Side-chain changes in a nanobody designed against a Euphorbiaceae dirigent protein

Target, a dirigent protein from Euphorbiaceae: MKGKVFFTWVMILCVVKLNVQGEYHTETVPAIPMKEKITKLSFFYHVNLGGKIPTAVQIAQPNVTRDERQFLPFGTLFAVNNALRVGTKPTSKLIGRAKGLTLAASQEDDKHLILVNYQDIGFITGKFNGSSFIVCSRDPIFEPEHELAVVGGRQKLRMVTGFVKVQTVFIDFASGYGVFKYDVTLFQRLRLASSTDINQYDIV

Starting nanobody, numbered sequentially along the chain: QVQLQESGGGLVQAGGSLRLSCAASGSVNSNYVTTWYRQAPGKQREWVATMLVDGSTLYASSVEGRFTLSRDNAKNTVYLQMNSLKPEDTAVYYCNLVQSIYLYWGQGTQVTVSS

Structure prediction before any mutation:
């Protein structure tokens, strides 16, 4: 009985000592069975480049001669904090933010403007409060209906993949204001091996 | 390059109709977005209507049901049919075109609706 307890303590200490002495800690375990859950959600995505409090601001632009008619020159970069709302009106309830970067990625020979989004889509209300999913995607903003790729998530949305179907509701290029309907489909793999792990993912 | 020419403005009685044209010339392809704006004296420019690349249309709430966009691809022209005109529709109407990374403006056409 004493030998088993002492052996357990020595093994724990040895592992800690080895990892501290100049190597990083690692642990590899066998994979466990998973099940897949589909989550669908919808909201309205609001962009505002203008006014006193814009939700997207330009932080870089190309250092080349520009035509003043270039709406979004190749290489223009925005920091974004765009609003997610329950409705199409700018006064509709705020439910989250899209935070990150938007890059203008079209040149003169492109048929229409292509943006590339690198955005964390996070919620401040509802069952996903404090959670987010990640969009890293081509965004063909001139197409009234298009798709964005979901490449990950955080917290309750950990390890999600999926897609967003985008529908243009309103777009005003001159003022830089737009509203888009986001219809999101998320696929999430959930662990089945432990009731604690299952409860963590199934509490949505 | 692209040049825009608005036409079809004029003086009309309340309840009347006008059709505005926005004709695009030059290096125009089939993948452009056309927007109508209007500006009344002493007021800010107001969004009126947009035709997207697939021909789908969006309207401001103030004009929905009264104004209709249409497009003639052979002529690279977008039309704004304005029905049931009201004195508050009085403004200079501007055509805007976005193609690729470029944005173009016309010079505007005056619409005056008398009561």
């Amino acid at each position: 009985m004493k030998g088993k307890v002492f052996f357990t303590w020595v093994m724990i200490l040895c592992v800690v000592k080895l990892n501290v002495q100049g190597e990083y800690h690692t642990e590899t375990v066998p994979a466990i069975p998973m099940k897949e859950k589909i989550t669908k959600l919808s909201f309205f995505y609001h962009v505002n480049l203008g006014g006193k409090i814009p939700t997207a601001v330009q932080i870089a632009q190309p250092n080349v001669t520009r035509d003043e008619r270039q709406f979004l020159p190749f290489g223009t970069l925005f920091a974004v904090n765009n609003a997610l709302r329950v409705g199409t009106k700018p006064t509709s309830k705020l439910i989250g933010r899209a935070k990150g970067l938007t890059l203008a990625a079209s040149q003169e020979d492109d048929k229409h403007l292509i943006l590339v989004n690198y955005q964390d889509i996070g919620f401040i209300t509802g069952k996903f409060n404090g959670s987010s999913f990640i969009v890293c995607s081509r965004d063909p903003i001139f197409e009234p209906e298009h798709e964005l790729a979901v490449v990950g998530g955080r917290q309750k949305l950990r390890m999600v993949t999926g897609f967003v179907k985008v529908q243009t509701v309103f777009i005003d290029f001159a003022s830089g204001y737009g509203v888009f309907k986001y219809d999101v489909t998320l696929f999430q793999r959930l662990r089945l091996a432990s009731s604690t792990d299952i409860n963590q993912y199934d509490i949505v | 390059q692209v040049q825009l020419q608005e036409s079809g403005g004029g003086l009309v009685q309340a309840g009347g109709s006008l059709r505005l044209s926005c004709a695009a010339s030059g290096s125009v392809n089939s993948n452009y977005v056309t927007t109508w704006y209007r500006q009344a004296p002493g007021k800010q420019r107001e969004w009126v209507a947009t035709m997207l690349v697939d021909g789908s249309t969006l309207y401001a709430s103030s004009v929905e049901g009264r104004f209709t966009l249409s497009r003639d691809n052979a002529k690279n022209t977008v039309y704004l049919q304005m029905n049931s005109l009201k004195p508050e529709d009085t403004a200079v109407y501007y055509c805007n075109l976005v193609q690729s990374i470029y944005l173009y403006w016309g010079q505007g056409t005056q619409v005056t609706v008398s009561s």

All structures and outcomes here are computed predictions, untested by experiment.

1. S56Q+L103P is flagged for a possible large loss of predicted affinity, and the nanobody can no longer be placed reliably. Binder S56 only grazes target P144, whereas L103 rests against target F71 and forms a backbone hydrogen bond with target R69. Proline lacks an amide hydrogen and constrains the chain, making it the likelier cause.

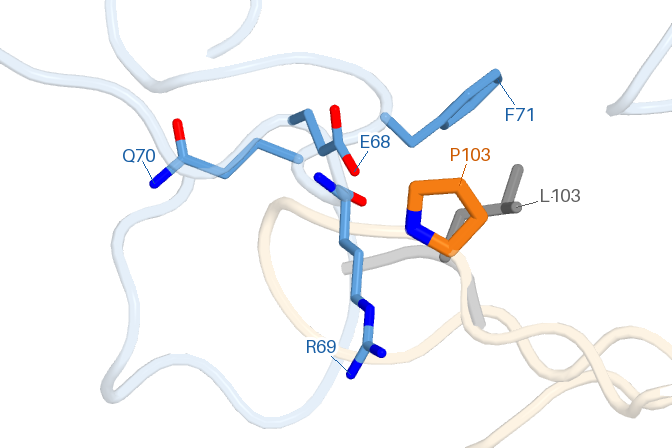
L103P overlaid on the earlier pose, with the old side chain gray, the new one orange and target E68, R69, Q70 and F71 blue. Throughout, dashed lines are the polar contacts of just the one model drawn; the discussion ignores those that don't recur across predictions.

2. Relative to the working design, still the starting sequence, I101L lowers predicted affinity. Binder I101 touches target Q70 and S106 and pairs with the backbone of target F71; leucine yields no dependable pose. Since the two residues are isomers, branching at the β-carbon may matter here.

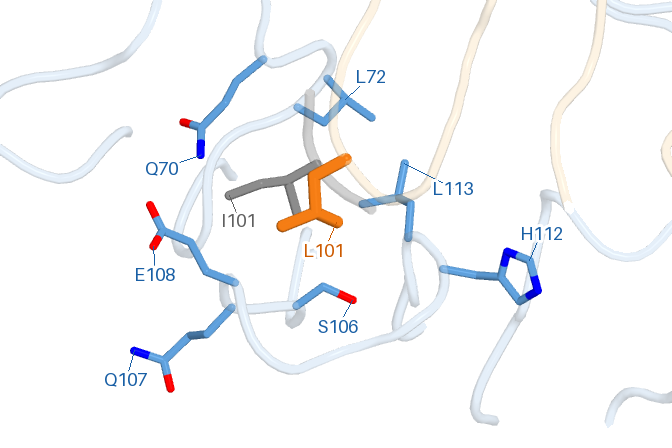
I101L beside target Q70, L72, S106 and L113.

3. The binder bearing L52E+L58F is predicted to stick far worse than the working design, and its placement is uncertain. Binder L52 covers target P144 and T168, and L58 covers target V169 and F170. Either added charge or added bulk could disturb this largely nonpolar patch.

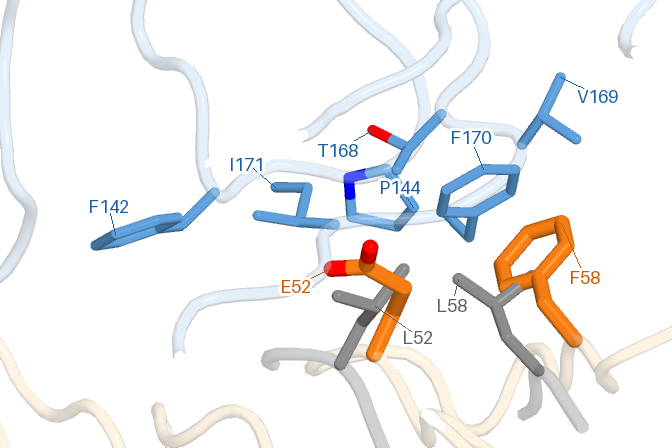
L52E+L58F near target P144, T168, V169 and F170.

4. With V33I+L52V, predicted binding goes down. Binder I33 only brushes target F142 and F173, against which valine sits firmly, and the shorter V52 loses target P144 and T168. A new hydrogen bond from binder Y37 to the target F173 backbone apparently does not compensate.

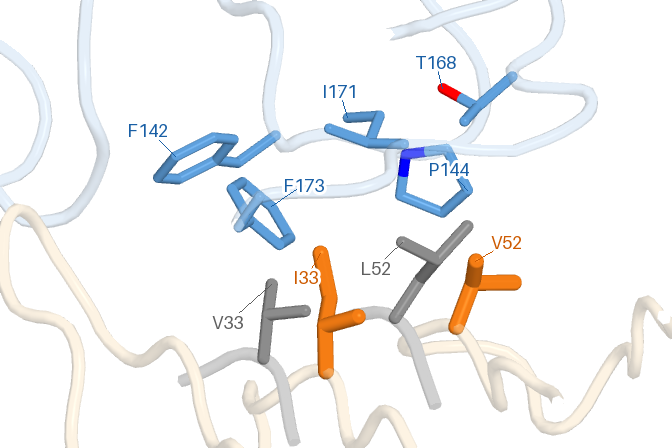
V33I+L52V near target F142, P144, T168 and F173.

5. With L52T+Y102T+Y104F, the modelled complex seems more loosely bound and has no reliable geometry. In the working design, binder Y102 lies along target D67 and R69 and hydrogen-bonds to target Q70 and E108, while Y104 meets target R69. Threonine probably cannot match the reach of Y102, though the other changes may contribute.

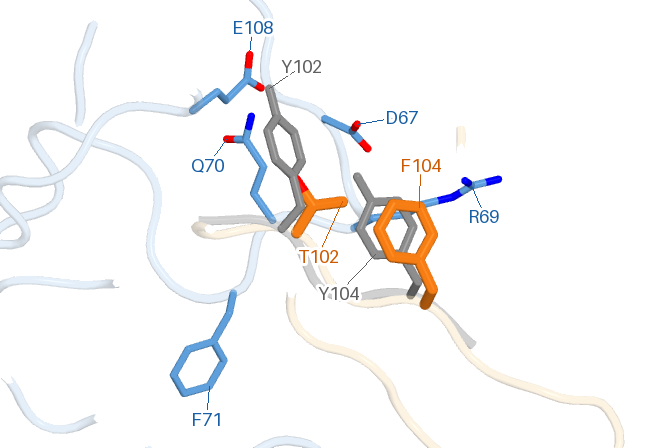
Y102T+Y104F beside target D67, R69, Q70 and E108.

6. V98E+I101Y severely undermines the predicted interaction, leaving no trustworthy pose. Binder V98 sits against target F142 and F173, an aromatic surface poorly suited to a carboxylate. Tyrosine also adds bulk where binder I101 meets target Q70 and S106, so the cause is not isolated.

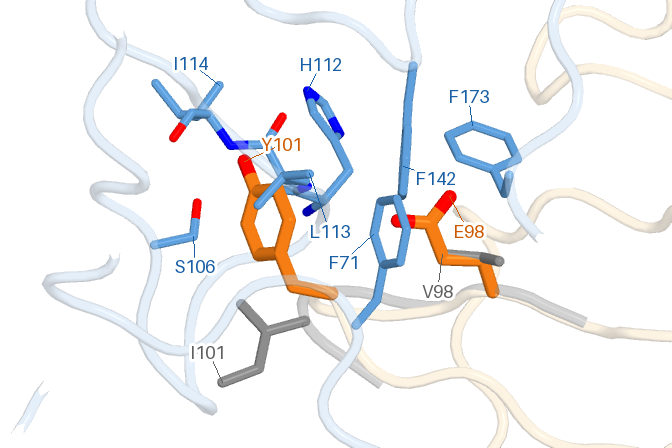
V98E+I101Y overlaid on the earlier pose, near target F71, S106, F142 and F173.

7. V33W is flagged for a possible gain in predicted affinity. Tryptophan keeps valine's contacts with target F142 and F173, extends to target T168 and I171, and hydrogen-bonds to the F142 backbone. The indole plausibly suits this patch by pairing a broad nonpolar face with a donor. Binder Y37 trades its bond to target D172 for one to the F173 backbone, and binder L52 leaves target T168. V33W enters the working design.

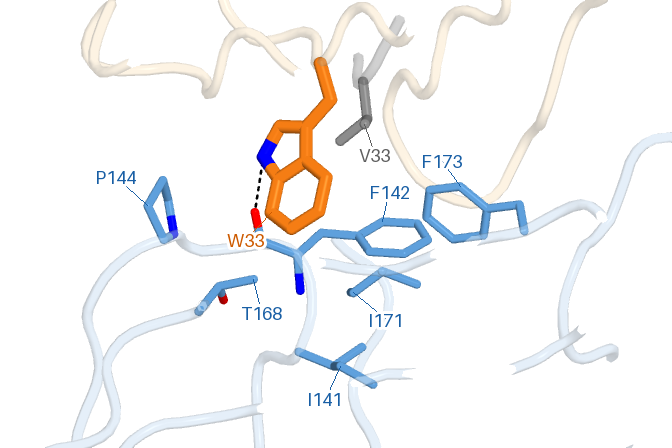
V33W among target F142, T168, I171 and F173.

8. Against the new working design, I101S+Y102W lowers predicted affinity. Binder S101 retains the backbone bond to target F71 but gives up isoleucine's packing, now against target Q70, E108 and L113. Binder W102 stays against target D67, R69 and Q70 but lacks tyrosine's hydrogen bond to E108. Either loss could account for the decline.

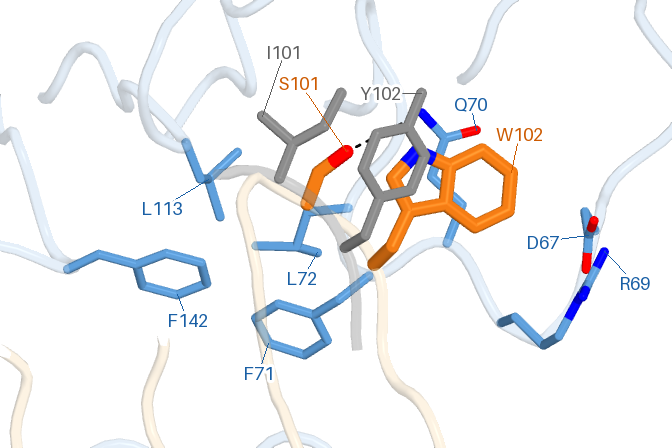
I101S+Y102W beside target D67, R69, Q70 and F71.

9. The candidate bearing L52G+D54H is expected to stick worse than the working design. Binder H54 lies closer against target P144 than aspartate does, but G52 has no side chain to replace leucine's contact there. Binder Y37 also loses its bond to the target F173 backbone.

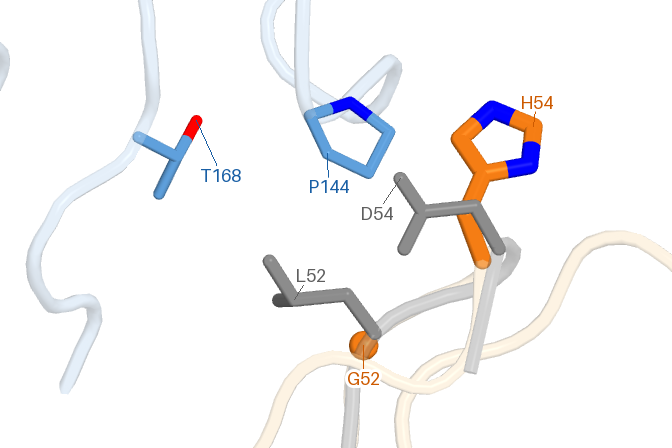
L52G+D54H near target P144 and T168.

10. With W33V+V53S+L103F, computed binding goes down. Binder V33 keeps none of tryptophan's steady contacts, and S53 only skims target F142 and P144. Binder F103 preserves the backbone bond to target R69 and the contact with F71, but shifts from target F173 toward R69 and Q70. Thinner coverage of the target's aromatic patch is a plausible cause.

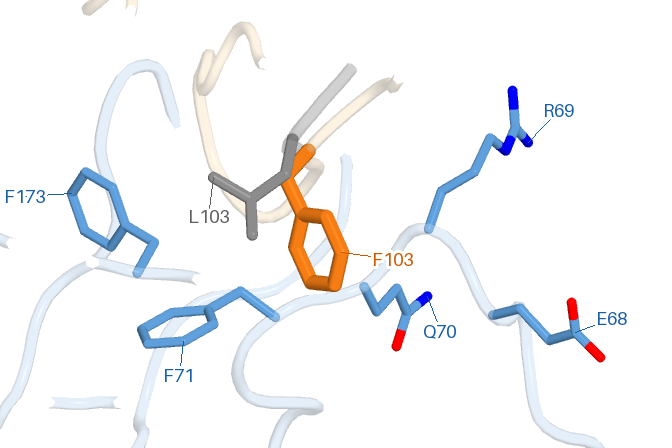
L103F beside target R69, Q70, F71 and F173.

11. With L52Y, the modelled complex seems about as tightly bound as before. Tyrosine keeps leucine's contact with target P144, reaches target T168 and hydrogen-bonds to the target V169 backbone. The contacts do not explain why these additions bring no gain, and the working design keeps L52.

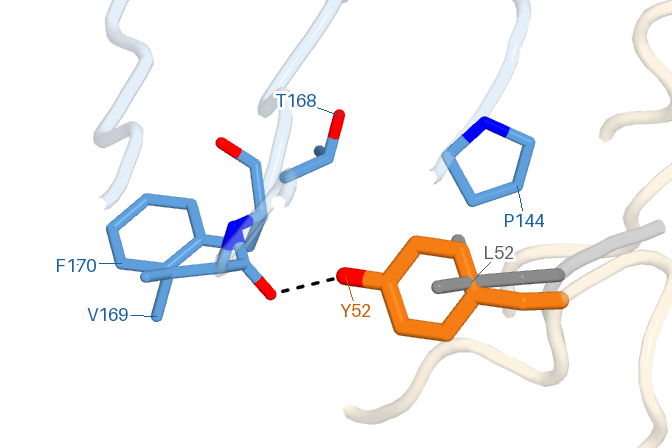
L52Y near target P144, T168 and V169.

12. S100T+I101Y undermines the predicted interaction. Binder S100 hydrogen-bonds to the target D110 backbone, whereas threonine makes only glancing contacts around that loop. Binder Y101 keeps the backbone pairing with target F71 but exchanges target E108 and L113 for S106 and Q107. The larger pair may fit this loop less well.

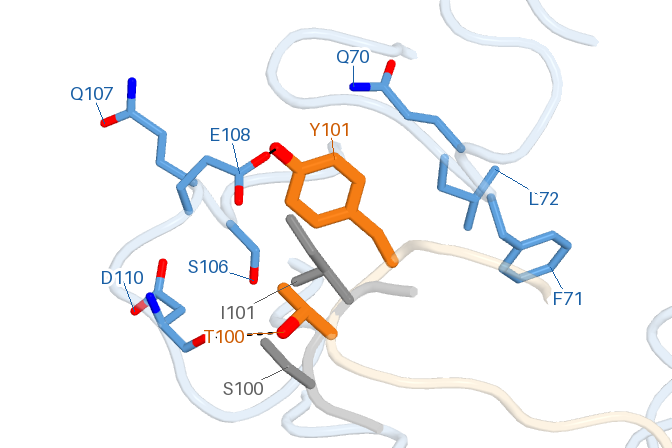
S100T+I101Y beside target Q70, S106, Q107 and D110.

13. L58I+I101E is flagged for a possible large drop in predicted affinity, with no settled binding mode. Glutamate replaces an isoleucine that touches target E108 and L113, so charge repulsion or burial is a reasonable suspicion. Reshaping binder L58 against target V169 and F170 may also cost something.

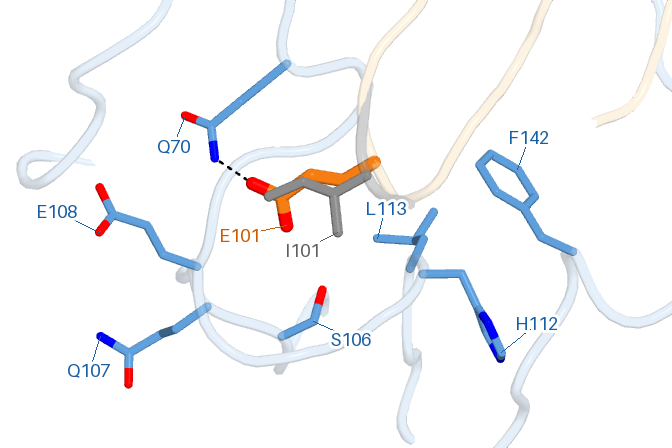
I101E near target Q70, E108 and L113.

14. With the working design as baseline, I101Y alone lowers predicted affinity. Tyrosine keeps target Q70, F71 and L113 engaged and adds hydrogen bonds to the backbone of target Q107 and E108. However, binder S100 loses its bond to target D110, suggesting that the ring is accommodated at its neighbour's expense.

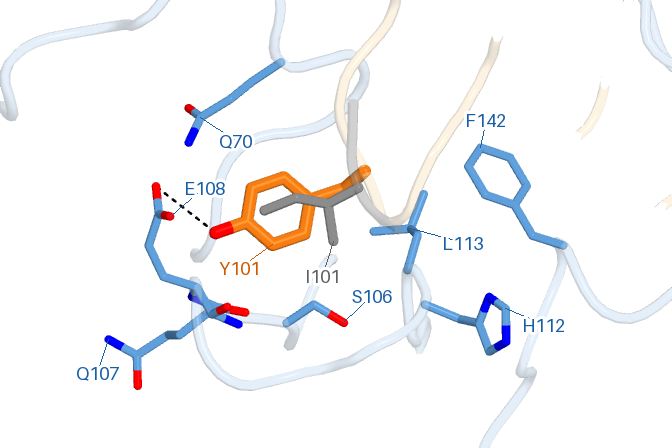
I101Y among target Q70, Q107, E108 and L113.

15. The binder bearing N31Y+I101T+L103M is predicted to stick better than the working design. Binder Y31 reaches target K111 and H112, where asparagine has no lasting contact. Binder T101, β-branched like isoleucine but polar, hydrogen-bonds to target Q70 and touches L72 and S106 instead of E108 and L113. The flexible binder M103 adds target A174 to leucine's contacts with F71 and F173, and the backbone bonds to target R69 and F71 persist. All three changes are carried forward, their separate contributions unknown.

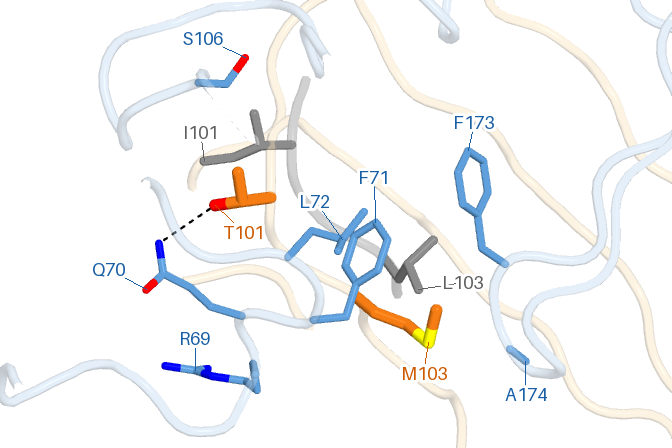
I101T+L103M beside target Q70, F71, L72, F173 and A174.

16. With T50M+S100Q, predicted binding goes up. Binder T50 scarcely reaches target I171, while the longer, nonpolar methionine lies against both I171 and F173. Binder Q100 keeps serine's bond to the target D110 backbone and also touches target H112. Binder W47 gains a bond to the target I171 backbone, although some packing elsewhere lapses. Both changes join the working design, and either could be responsible.

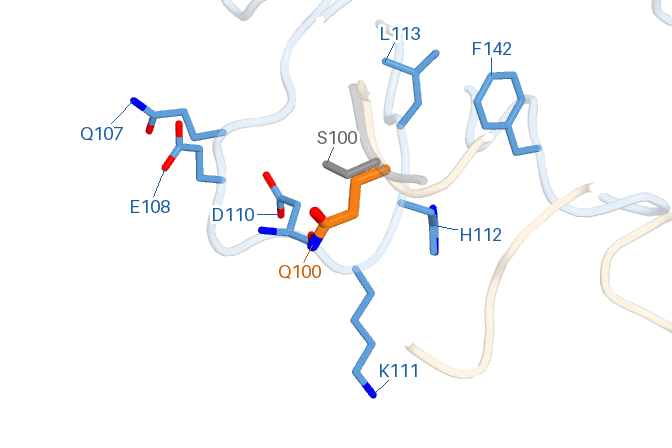
S100Q near target E108, D110 and H112.

17. With W33V+L58V, the modelled complex seems more tightly bound. Binder V33 retains target F142 and F173 but gives up T168, I171 and tryptophan's hydrogen bond. Binder V58 settles against target F170, which leucine by now only grazes. Binder M50 also reaches F170, and binder Q100 gains a bond to the target E108 backbone. With M50 covering target I171, tryptophan may be dispensable, though neither change is isolated here. Both are retained.

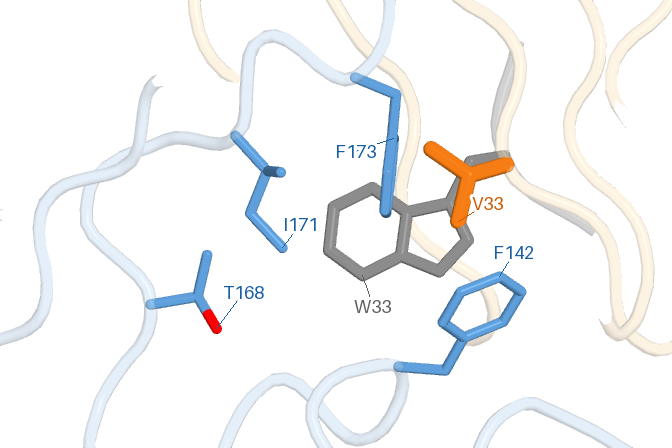
W33V among target F142, T168, I171 and F173.

18. Q100G+M103F strongly undermines the predicted interaction, and neither change is kept. Glycine loses the bonds from binder Q100 to the backbone of target E108 and D110. Binder F103 keeps target R69 and F71 but loses methionine's contacts with F173 and A174, and binder V98 parts from target F71. Both polar anchoring and nonpolar packing appear to suffer.

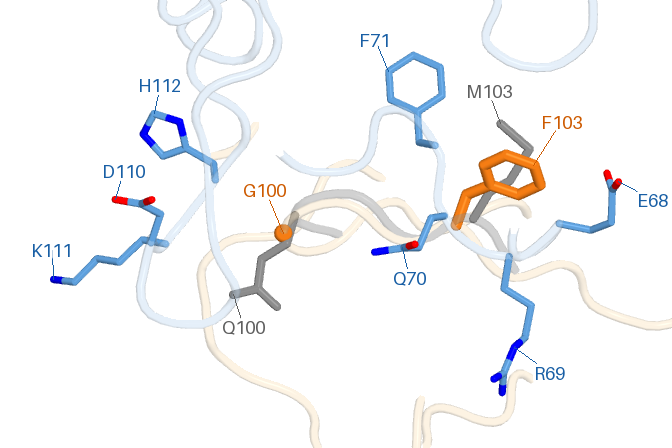
Q100G+M103F near target R69, F71, D110 and H112.

The best design is candidate 17, which is predicted to bind far better than the start and has a confidently modelled interface. It carries N31Y+T50M+L58V+S100Q+I101T+L103M, with position 33 back at valine.

Final sequence: QVQLQESGGGLVQAGGSLRLSCAASGSVNSYYVTTWYRQAPGKQREWVAMMLVDGSTVYASSVEGRFTLSRDNAKNTVYLQMNSLKPEDTAVYYCNLVQQTYMYWGQGTQVTVSS

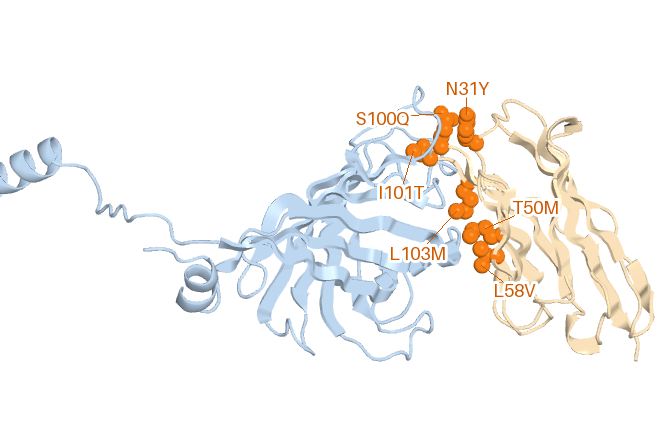
The final complex, with the target pale blue, the binder pale orange and side chains that differ from the start as orange spheres.

The predictions favor a binder whose CDR3 pairs its backbone with target F71 and R69 through positions 101 and 103. Position 101 does best with a compact β-branched residue, threonine or isoleucine. Beside it, the favored designs have glutamine or serine at 100 bonding to the target D110 backbone, tyrosine at 102 bonding to target E108, and methionine or leucine at 103 against target F71. Tyrosine at 31 adds contact with target K111.

They also favor nonpolar cover for target F142, P144, F170, I171 and F173, supplied by binder V33, W47, M50, L52, V53, V58 and V98, with binder Y37 hydrogen-bonding to target D172 alongside. The preferred size at binder position 33 seems to depend on its neighbours: tryptophan helps in the starting context, while valine serves together with M50 and V58.

Leucine and tyrosine at binder position 101 are each disfavored on their own. On the weaker evidence of combined changes, the predictions also argue against glutamate at 52, 98 or 101, small residues at 52, glycine or threonine at 100, replacing Y102, and proline or phenylalanine at 103. Extra contacts alone do not ensure better predicted binding, as L52Y and I101Y show.